# Swapping side chains on a nanobody against a BRCT domain protein

The target was a BRCT domain-containing protein from a Candidatus Lokiarchaeota archaeon.

Target sequence: MIADLSLIKFYFSNDLKKIDRDEAKKRVLKNGGLIREEISNDLWYFVTSNPNASSEKFKKARKLGVTFIDELDFLKMIE

Starting nanobody (both chains numbered sequentially): EVQLVESGGGLVQPGGSLRLSCAASGFTFSDYPMAWYRQAPGKGRELVAGILINGNTDYADSVKGRFTISRDNAKNTLYLQMNSLRPEDTAVYYCAALGPGLSGSGSPYHWGQGTLVTVSS

Modelled complex:
């Protein structure tokens, strides 16, 4: 059983390779989690297939201290 | 080996206070969001409070204004200050590390063994 995800705020990058972005959002919502459509300092996880990317969104997230989680580890979280 | 060890639970009267501690070892504590969960008898585990690596916090509505989560990265310790305790706060409280790559599991969730809080006259 997966843990209660209430309070946990996720942002999904456009770079996902394993799960459809809309499907990922549905799974988070099903488990009580929250979706953010912008990068902000209350974000628990920035989900991406490439945690080491250097685009402007990634730079913003690093500056705000947001935790990156790769796509495969995210899938384990919601299994 | 990742370890999370809770302490500070006990029996307290309604309106009382307790401070829970969670000693963490075996991982880089400051790199992970941390949380307190609780589980009342016969119920599932409920997320109570979380604290991010940047220090931002989140609380369940049922505990807002009464509980304060904090962390001390120098001591690898997570805390939960619980004030104005109510009988419905009675539960086993679990410290949790949430994130990828914690050794010794395969799960992105790592739990302590829990500390019992009983709020009763």
């Amino acid at each position: 059983m997966i843990a209660d995800l209430s309070l946990i705020k996720f942002y999904f990058s456009n770079d996902l390779k394993k799960i459809d972005r809309d499907e990922a959002k549905k799974r988070v919502l099903k488990n009580g989690g929250l979706i953010r459509e912008e990068i902000s300092n209350d974000l628990w996880y920035f989900v991406t297939s490439n945690p080491n990317a250097s685009s402007e969104k990634f730079k913003k997230a690093r500056k705000l201290g947001v935790t990156f989680i790769d796509e495969l580890d995210f899938l384990k979280m919601i299994e | 080996e990742v370890q999370l060890v809770e302490s500070g639970g006990g029996l307290v009267q309604p309106g009382g206070s307790l401070r829970l501690s969670c000693a963490a070892s075996g991982f880089t504590f400051s790199d992970y969001p941390m949380a307190w969960y609780r589980q009342a008898p016969g119920k599932g585990r409920e997320l109570v409070a979380g604290i991010l690596i940047n220090g931002n916090t989140d609380y369940a509505d049922s505990v807002k204004g009464r509980f304060t989560i904090s962390r001390d990265n120098a001591k690898n310790t997570l805390y939960l200050q619980m004030n104005s305790l109510r009988p419905e706060d009675t539960a086993v409280y679990y410290c949790a590390a949430l994130g990828p790559g914690l050794s010794g599991s395969g799960s992105p969730y790592h739990w302590g063994q829990g500390t019992l809080v009983t709020v009763s006259s």

All structures and outcomes described here were computed from predictions of the binding interface, and none was measured.

1. The first design carried p.Ser105Val in the binder's CDR3 loop, where the serine had no steady contact with the target. Predicted binding was essentially unchanged, and the starting design stayed. The valine only grazed target Lys76, probably too lightly to matter.

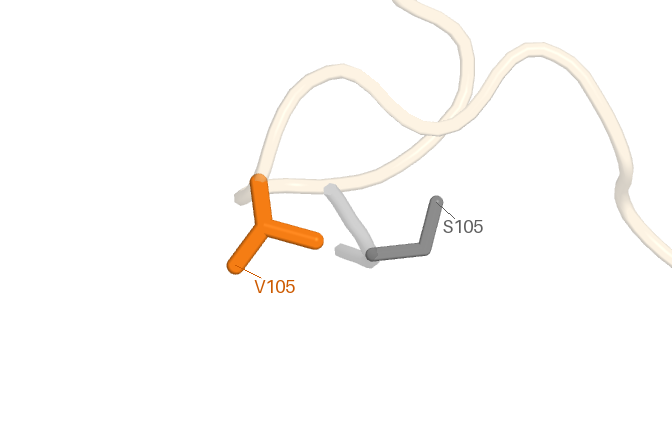
The p.Ser105Val site, with the old binder laid onto the new pose: old side chain gray, new one orange, and no target residue (blue in other close-ups) near enough to draw. Only one of the repeated predictions is pictured each time, with dashes for its possible hydrogen bonds; a bond that most other predictions lack is treated as absent in the text.

2. In CDR2, p.Asp58Gln replaced an aspartate that formed a salt bridge with target Lys9, hydrogen-bonded to Trp44 and rested against Leu7. The modelled interface deteriorated sharply, and the swap was dropped. The binder could no longer be placed reliably, which suggests that a neutral, longer amide could not stand in for the charge paired with Lys9.

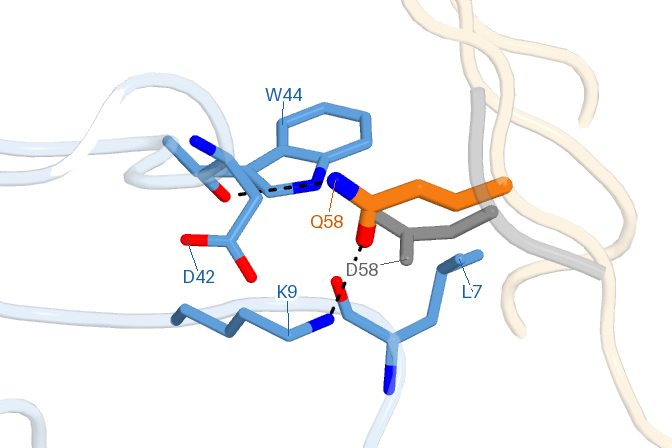
The p.Asp58Gln swap with target Leu7, Lys9, Asp42 and Trp44.

3. Next came p.Leu52Arg + p.Ile53Leu, also in CDR2. Leu52 had packed against target Asp42 and Trp44, and Ile53 against target Gly65. The design scored level with the start and was not kept. Arg52 preserved the packing and hydrogen-bonded to the backbone of target Asn41, while Leu53 lay against target Thr67. Binder Asn54 and Asn56 lost their own bonds to Asn41, so gains and losses may have cancelled.

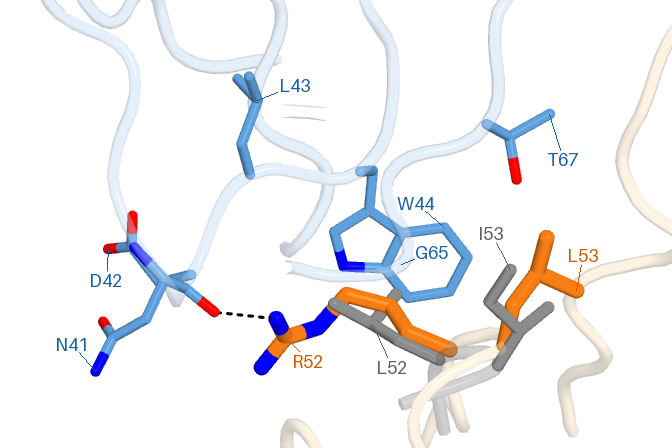
The p.Leu52Arg + p.Ile53Leu swaps with target Asn41, Asp42, Trp44, Gly65 and Thr67.

4. With p.Leu52Lys + p.Asn56Ala, the same leucine changed alongside a CDR2 asparagine that hydrogen-bonded to target Asn41. Predicted binding was reduced, so the start remained the best design so far. Lys52 still touched target Trp44 and bonded to the backbone at Asn41, Leu43 and Leu64. However, Ala56 made no lasting contact, and binder Pro33 came away from target Tyr45 and Thr67. Either swap could have been responsible.

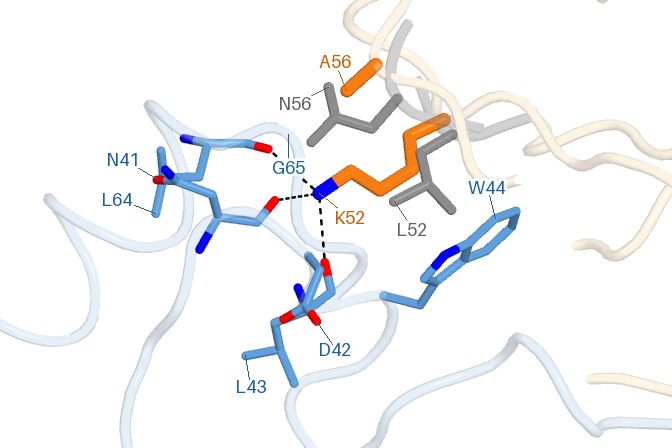
The p.Leu52Lys + p.Asn56Ala swaps with target Asn41, Leu43, Trp44 and Leu64.

5. The swap p.Leu102Asn changed a CDR3 leucine with no consistent partner on the target. The modelled interface improved, making this the best design so far. Asn102 merely brushed target Asp73, so the contacts explain little, although a polar residue may suit that acidic neighborhood better than a greasy one.

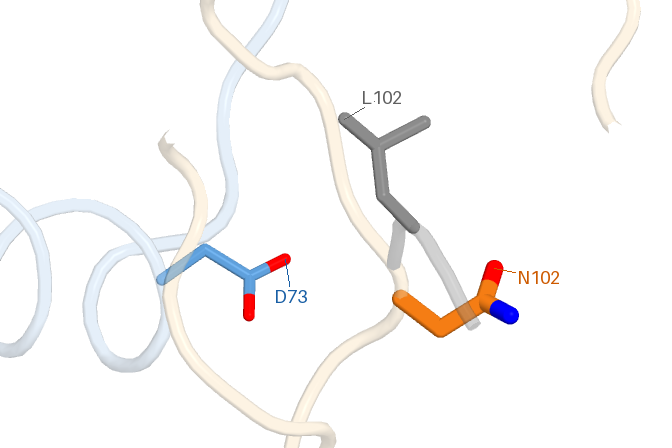
The p.Leu102Asn swap with target Asp73, the old binder laid onto the new pose.

6. Back in CDR2, p.Asn54Gly altered a residue that hydrogen-bonded to the target backbone at Asn41 and Leu64 and lay against Gly65. This design scored far below the best so far and was discarded. Gly54 had no steady contact, and binder Asn56 also lost a bond to target Asn41. The Asn54 amide seems to have tied the loop to two separate stretches of target backbone.

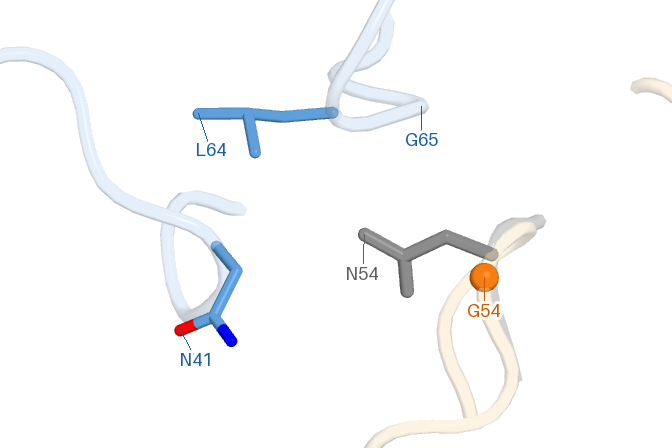
The p.Asn54Gly swap with target Asn41, Leu64 and Gly65.

7. The pair p.Asn54Gly + p.Tyr109Phe repeated that swap and added one in CDR3, where Tyr109 packed against target Ala3 and Met77 and bonded to the Met77 backbone. Together they were predicted to weaken binding greatly, and neither was kept. Gly54 only grazed target Gly65. Phe109 held the packing but lacked the hydroxyl for the hydrogen bond. Since the glycine was already very costly alone, the effect of the phenylalanine remained unclear.

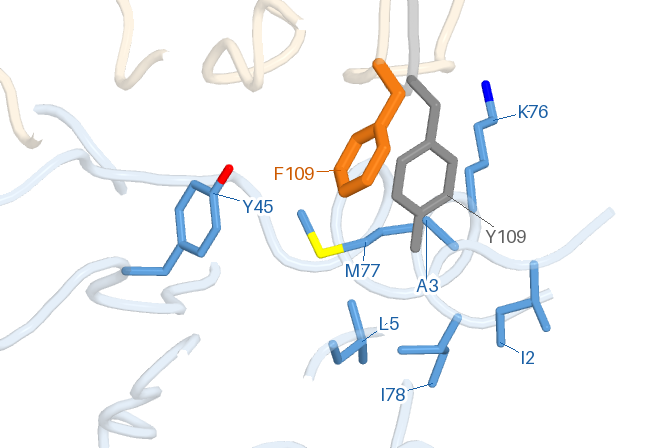
The p.Tyr109Phe swap with target residues including Ala3, Lys76 and Met77.

8. In p.Leu52Trp + p.Asn102Tyr, aromatic rings replaced the leucine lying on target Asp42 and Trp44 and the asparagine brushing target Asp73. Predicted binding was greatly reduced, and the pair was rejected. No dependable binding pose emerged. Tryptophan may have been too bulky beside target Trp44, but the tyrosine could also have contributed.

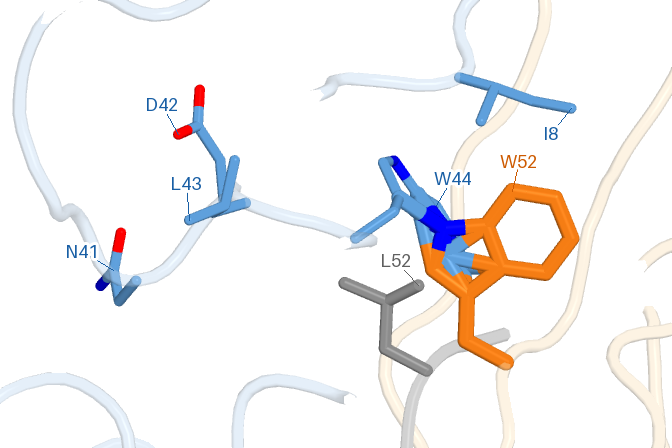
The p.Leu52Trp swap with target Ile8 and Asn41 through Trp44.

9. The design with p.Ala35Phe + p.Pro100Leu changed two lightly engaged residues. Ala35 in CDR1 just reached target Trp44, and Pro100 in CDR3 skimmed target Thr67, Phe68, Ile69 and Asp73. It scored about the same as the best design so far, which stayed in place. Phe35 packed against target Ile8, Trp44 and Tyr45, while Leu100 found no regular partner. Binder Asp58 lost its bond to Trp44 and binder Leu98 its packing there, perhaps offsetting what the new ring added.

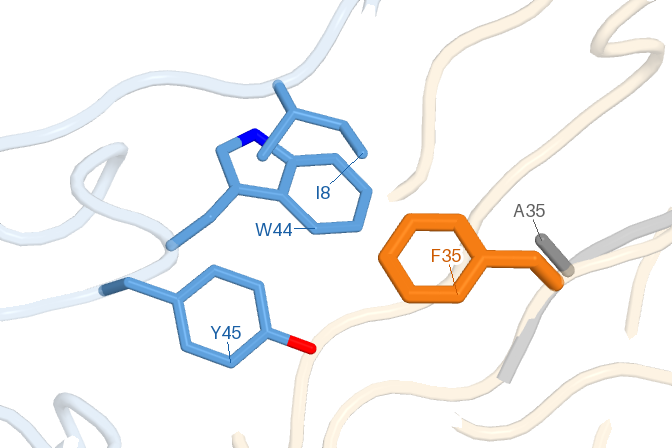
The p.Ala35Phe swap with target Ile8, Trp44 and Tyr45.

10. The swaps p.Gly50Phe + p.Asn102Ser replaced a CDR2 glycine in faint contact with target Trp44 and the asparagine near target Asp73. The modelled interface deteriorated severely, and both were dropped. The prediction gave no trustworthy arrangement of the complex. There may have been no room for a ring at position 50, though neither swap was tested alone.

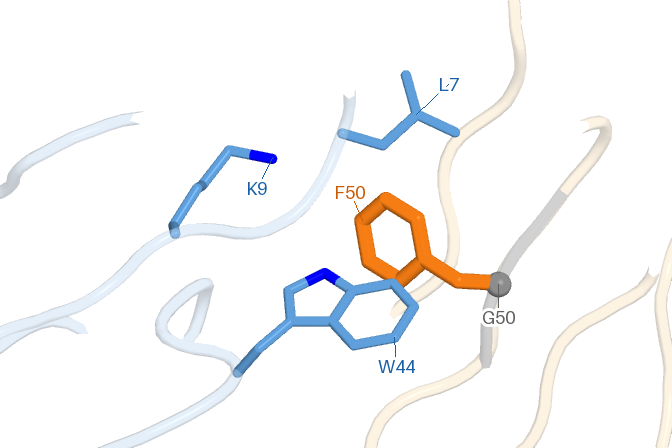
The p.Gly50Phe swap with target Leu7, Lys9 and Trp44, the variant laid onto the earlier design's pose.

11. In p.Ile51Met + p.Tyr109Val, the CDR2 isoleucine had only grazed target Trp44, whereas the tyrosine had engaged target Ala3 and Met77. The design scored far below the best so far and was set aside. Its position on the target was too uncertain to read contacts from. A short valine plausibly could not cover the surface that tyrosine did, but the methionine may share the blame.

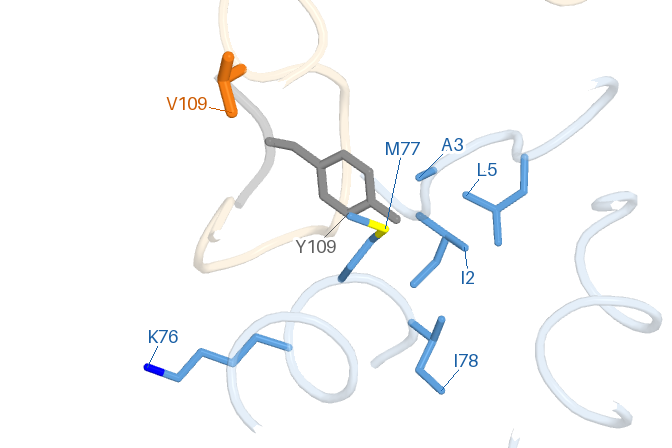
The p.Tyr109Val swap with target residues including Ala3, Leu5 and Met77.

12. On its own, p.Leu52Asp put a carboxylate where leucine had rested on target Asp42 and Trp44. It was predicted to weaken binding greatly and was not carried forward. The binder had no reliable pose. Repulsion from Asp42, together with lost hydrophobic cover for Trp44, is a likely cause, consistent with arginine having been tolerated here in design 3.

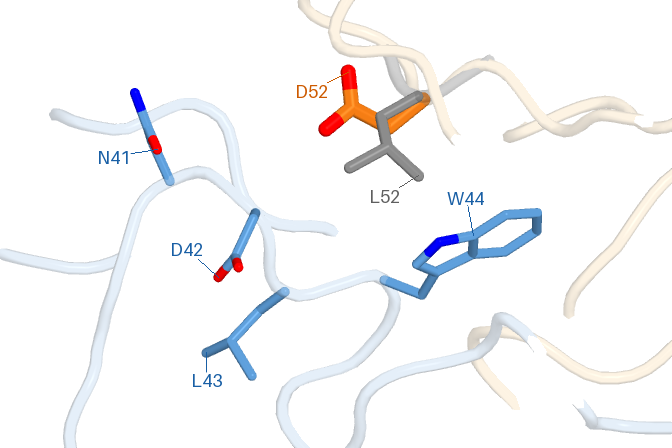
The p.Leu52Asp swap with target Asn41 through Trp44, the variant laid onto the earlier design's pose.

13. The pair p.Ile53Thr + p.Ser105Val changed the isoleucine against target Gly65 and a serine whose backbone, in the best design so far, bonded to target Lys76. Predicted binding was improved, and both swaps were carried forward. Thr53 hydrogen-bonded to target Thr67 and the Gly65 backbone. Val105 lightly touched target Asp73, which also gained a bond from the backbone of binder Asn102. The threonine hydroxyl is a tempting explanation, since Val105 made no difference in design 1, but that design lacked Asn102 and so does not settle the credit.

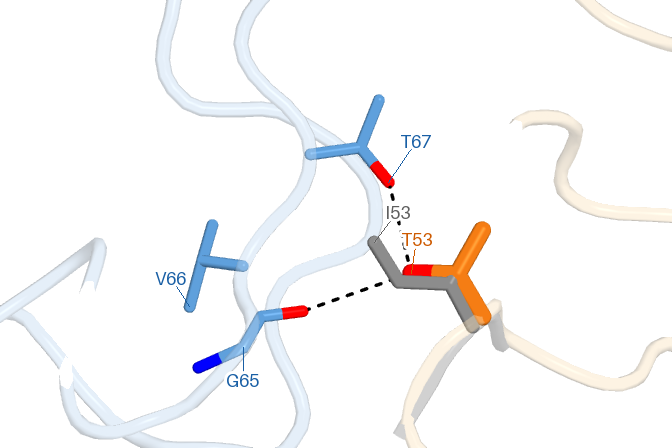
The p.Ile53Thr swap with target Gly65, Val66 and Thr67.

14. Within CDR3, p.Gly99Pro + p.Ser107Glu replaced a glycine that just reached target Tyr45 and a serine with no stable contact. This design scored above the best so far and took its place. Pro99 packed against target Met77 and bonded through its backbone to Tyr45, while the Glu107 backbone bonded to target Asp73. Binder Gly101 and Ser103 gained bonds to target Asp70 and Asp73, respectively, although binder Pro33 and Leu52 lost some packing. The pair may have settled the loop into a shape that presented its backbone to the target.

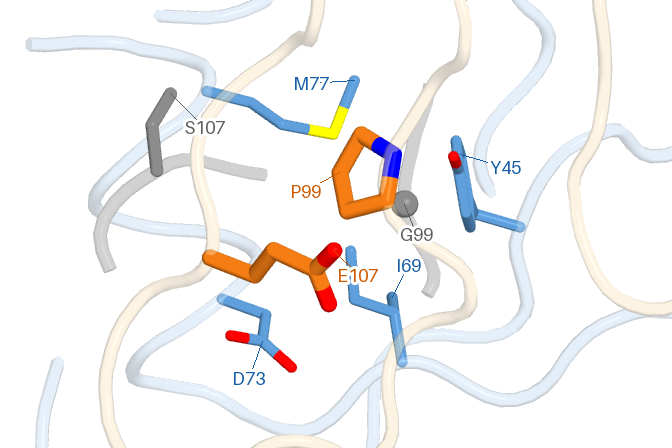
The p.Gly99Pro + p.Ser107Glu swaps with target Tyr45, Ile69, Asp73 and Met77.

15. The swaps p.Asn54His + p.Tyr109Met revisited the asparagine bridging target Asn41 and Leu64 and the tyrosine lying on target Ala3 and Met77. The modelled interface deteriorated, and neither was retained. His54 kept the bond to the Asn41 backbone but not to Leu64, and Met109 touched Ala3 but not Met77. Each apparently did only part of its predecessor's job, and contacts gained elsewhere did not compensate.

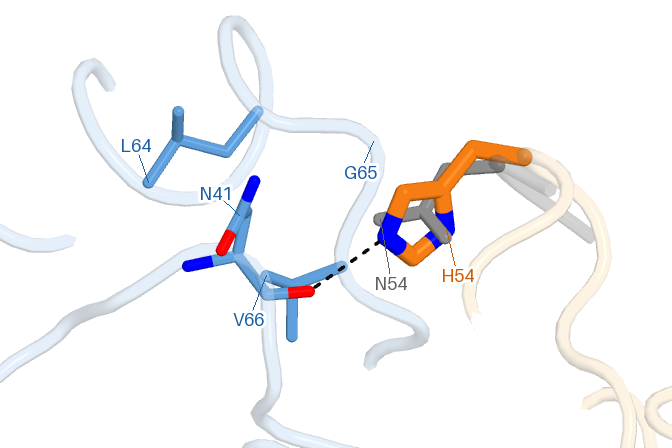
The p.Asn54His swap with target Asn41, Leu64, Gly65 and Val66.

16. With p.Asn54Thr + p.Asn56Gln, the bridging asparagine changed together with binder Asn56, which by then rested against target Asp42. Predicted binding was greatly reduced, and the pair was dropped. Neither new residue held a steady contact, the binder shifted, and CDR3 lost backbone bonds to target Asp70 and Asp73. Loosening CDR2 may therefore have unsettled the other loop as well.

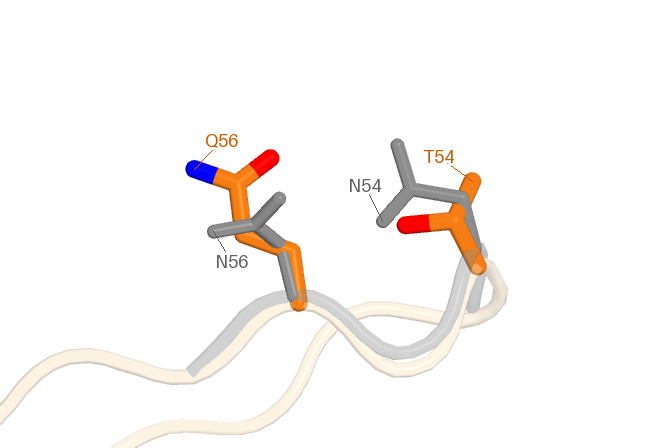
The p.Asn54Thr + p.Asn56Gln swaps, with the old binder laid onto the new pose and no target residue near enough to draw.

The best design overall was design 14, which scored far above the start and had a confidently predicted interface. It carried p.Ile53Thr + p.Gly99Pro + p.Leu102Asn + p.Ser105Val + p.Ser107Glu.

Final sequence: EVQLVESGGGLVQPGGSLRLSCAASGFTFSDYPMAWYRQAPGKGRELVAGILTNGNTDYADSVKGRFTISRDNAKNTLYLQMNSLRPEDTAVYYCAALPPGNSGVGEPYHWGQGTLVTVSS

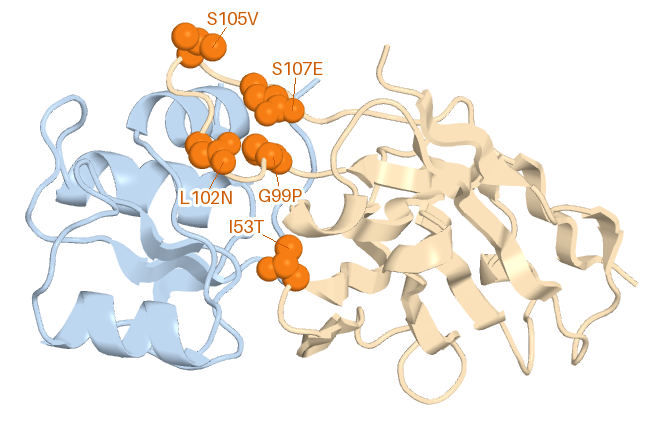
The whole final complex, with the target pale blue, the binder pale orange and side chains that differ from the start as orange spheres.

Against this target, the predictions favored a CDR2 with aspartate at 58 to pair with target Lys9, asparagine at 54 to bridge the target backbone at Asn41 and Leu64, and leucine at 52 to cover target Trp44. Threonine at 53 was favored together with valine at 105, although its hydrogen bonds were not among the final design's steady contacts.

In CDR3, they favored polar asparagine over leucine at 102, proline at 99 paired with glutamate at 107, and a loop backbone able to hydrogen-bond to target Asp70 and Asp73. Tyrosine at 109 covered target Ala3 and Met77 and looks worth keeping, though it was never swapped alone. The binder's framework residues Tyr37, Arg45, Leu47 and Trp111 held the target's N-terminal stretch and went untested.

The predictions argued most clearly against trading the charge at binder position 58 for glutamine, removing the side chain at 54, and placing aspartate at 52. Large rings at 50 or 52 also looked risky, on the weaker evidence of paired swaps.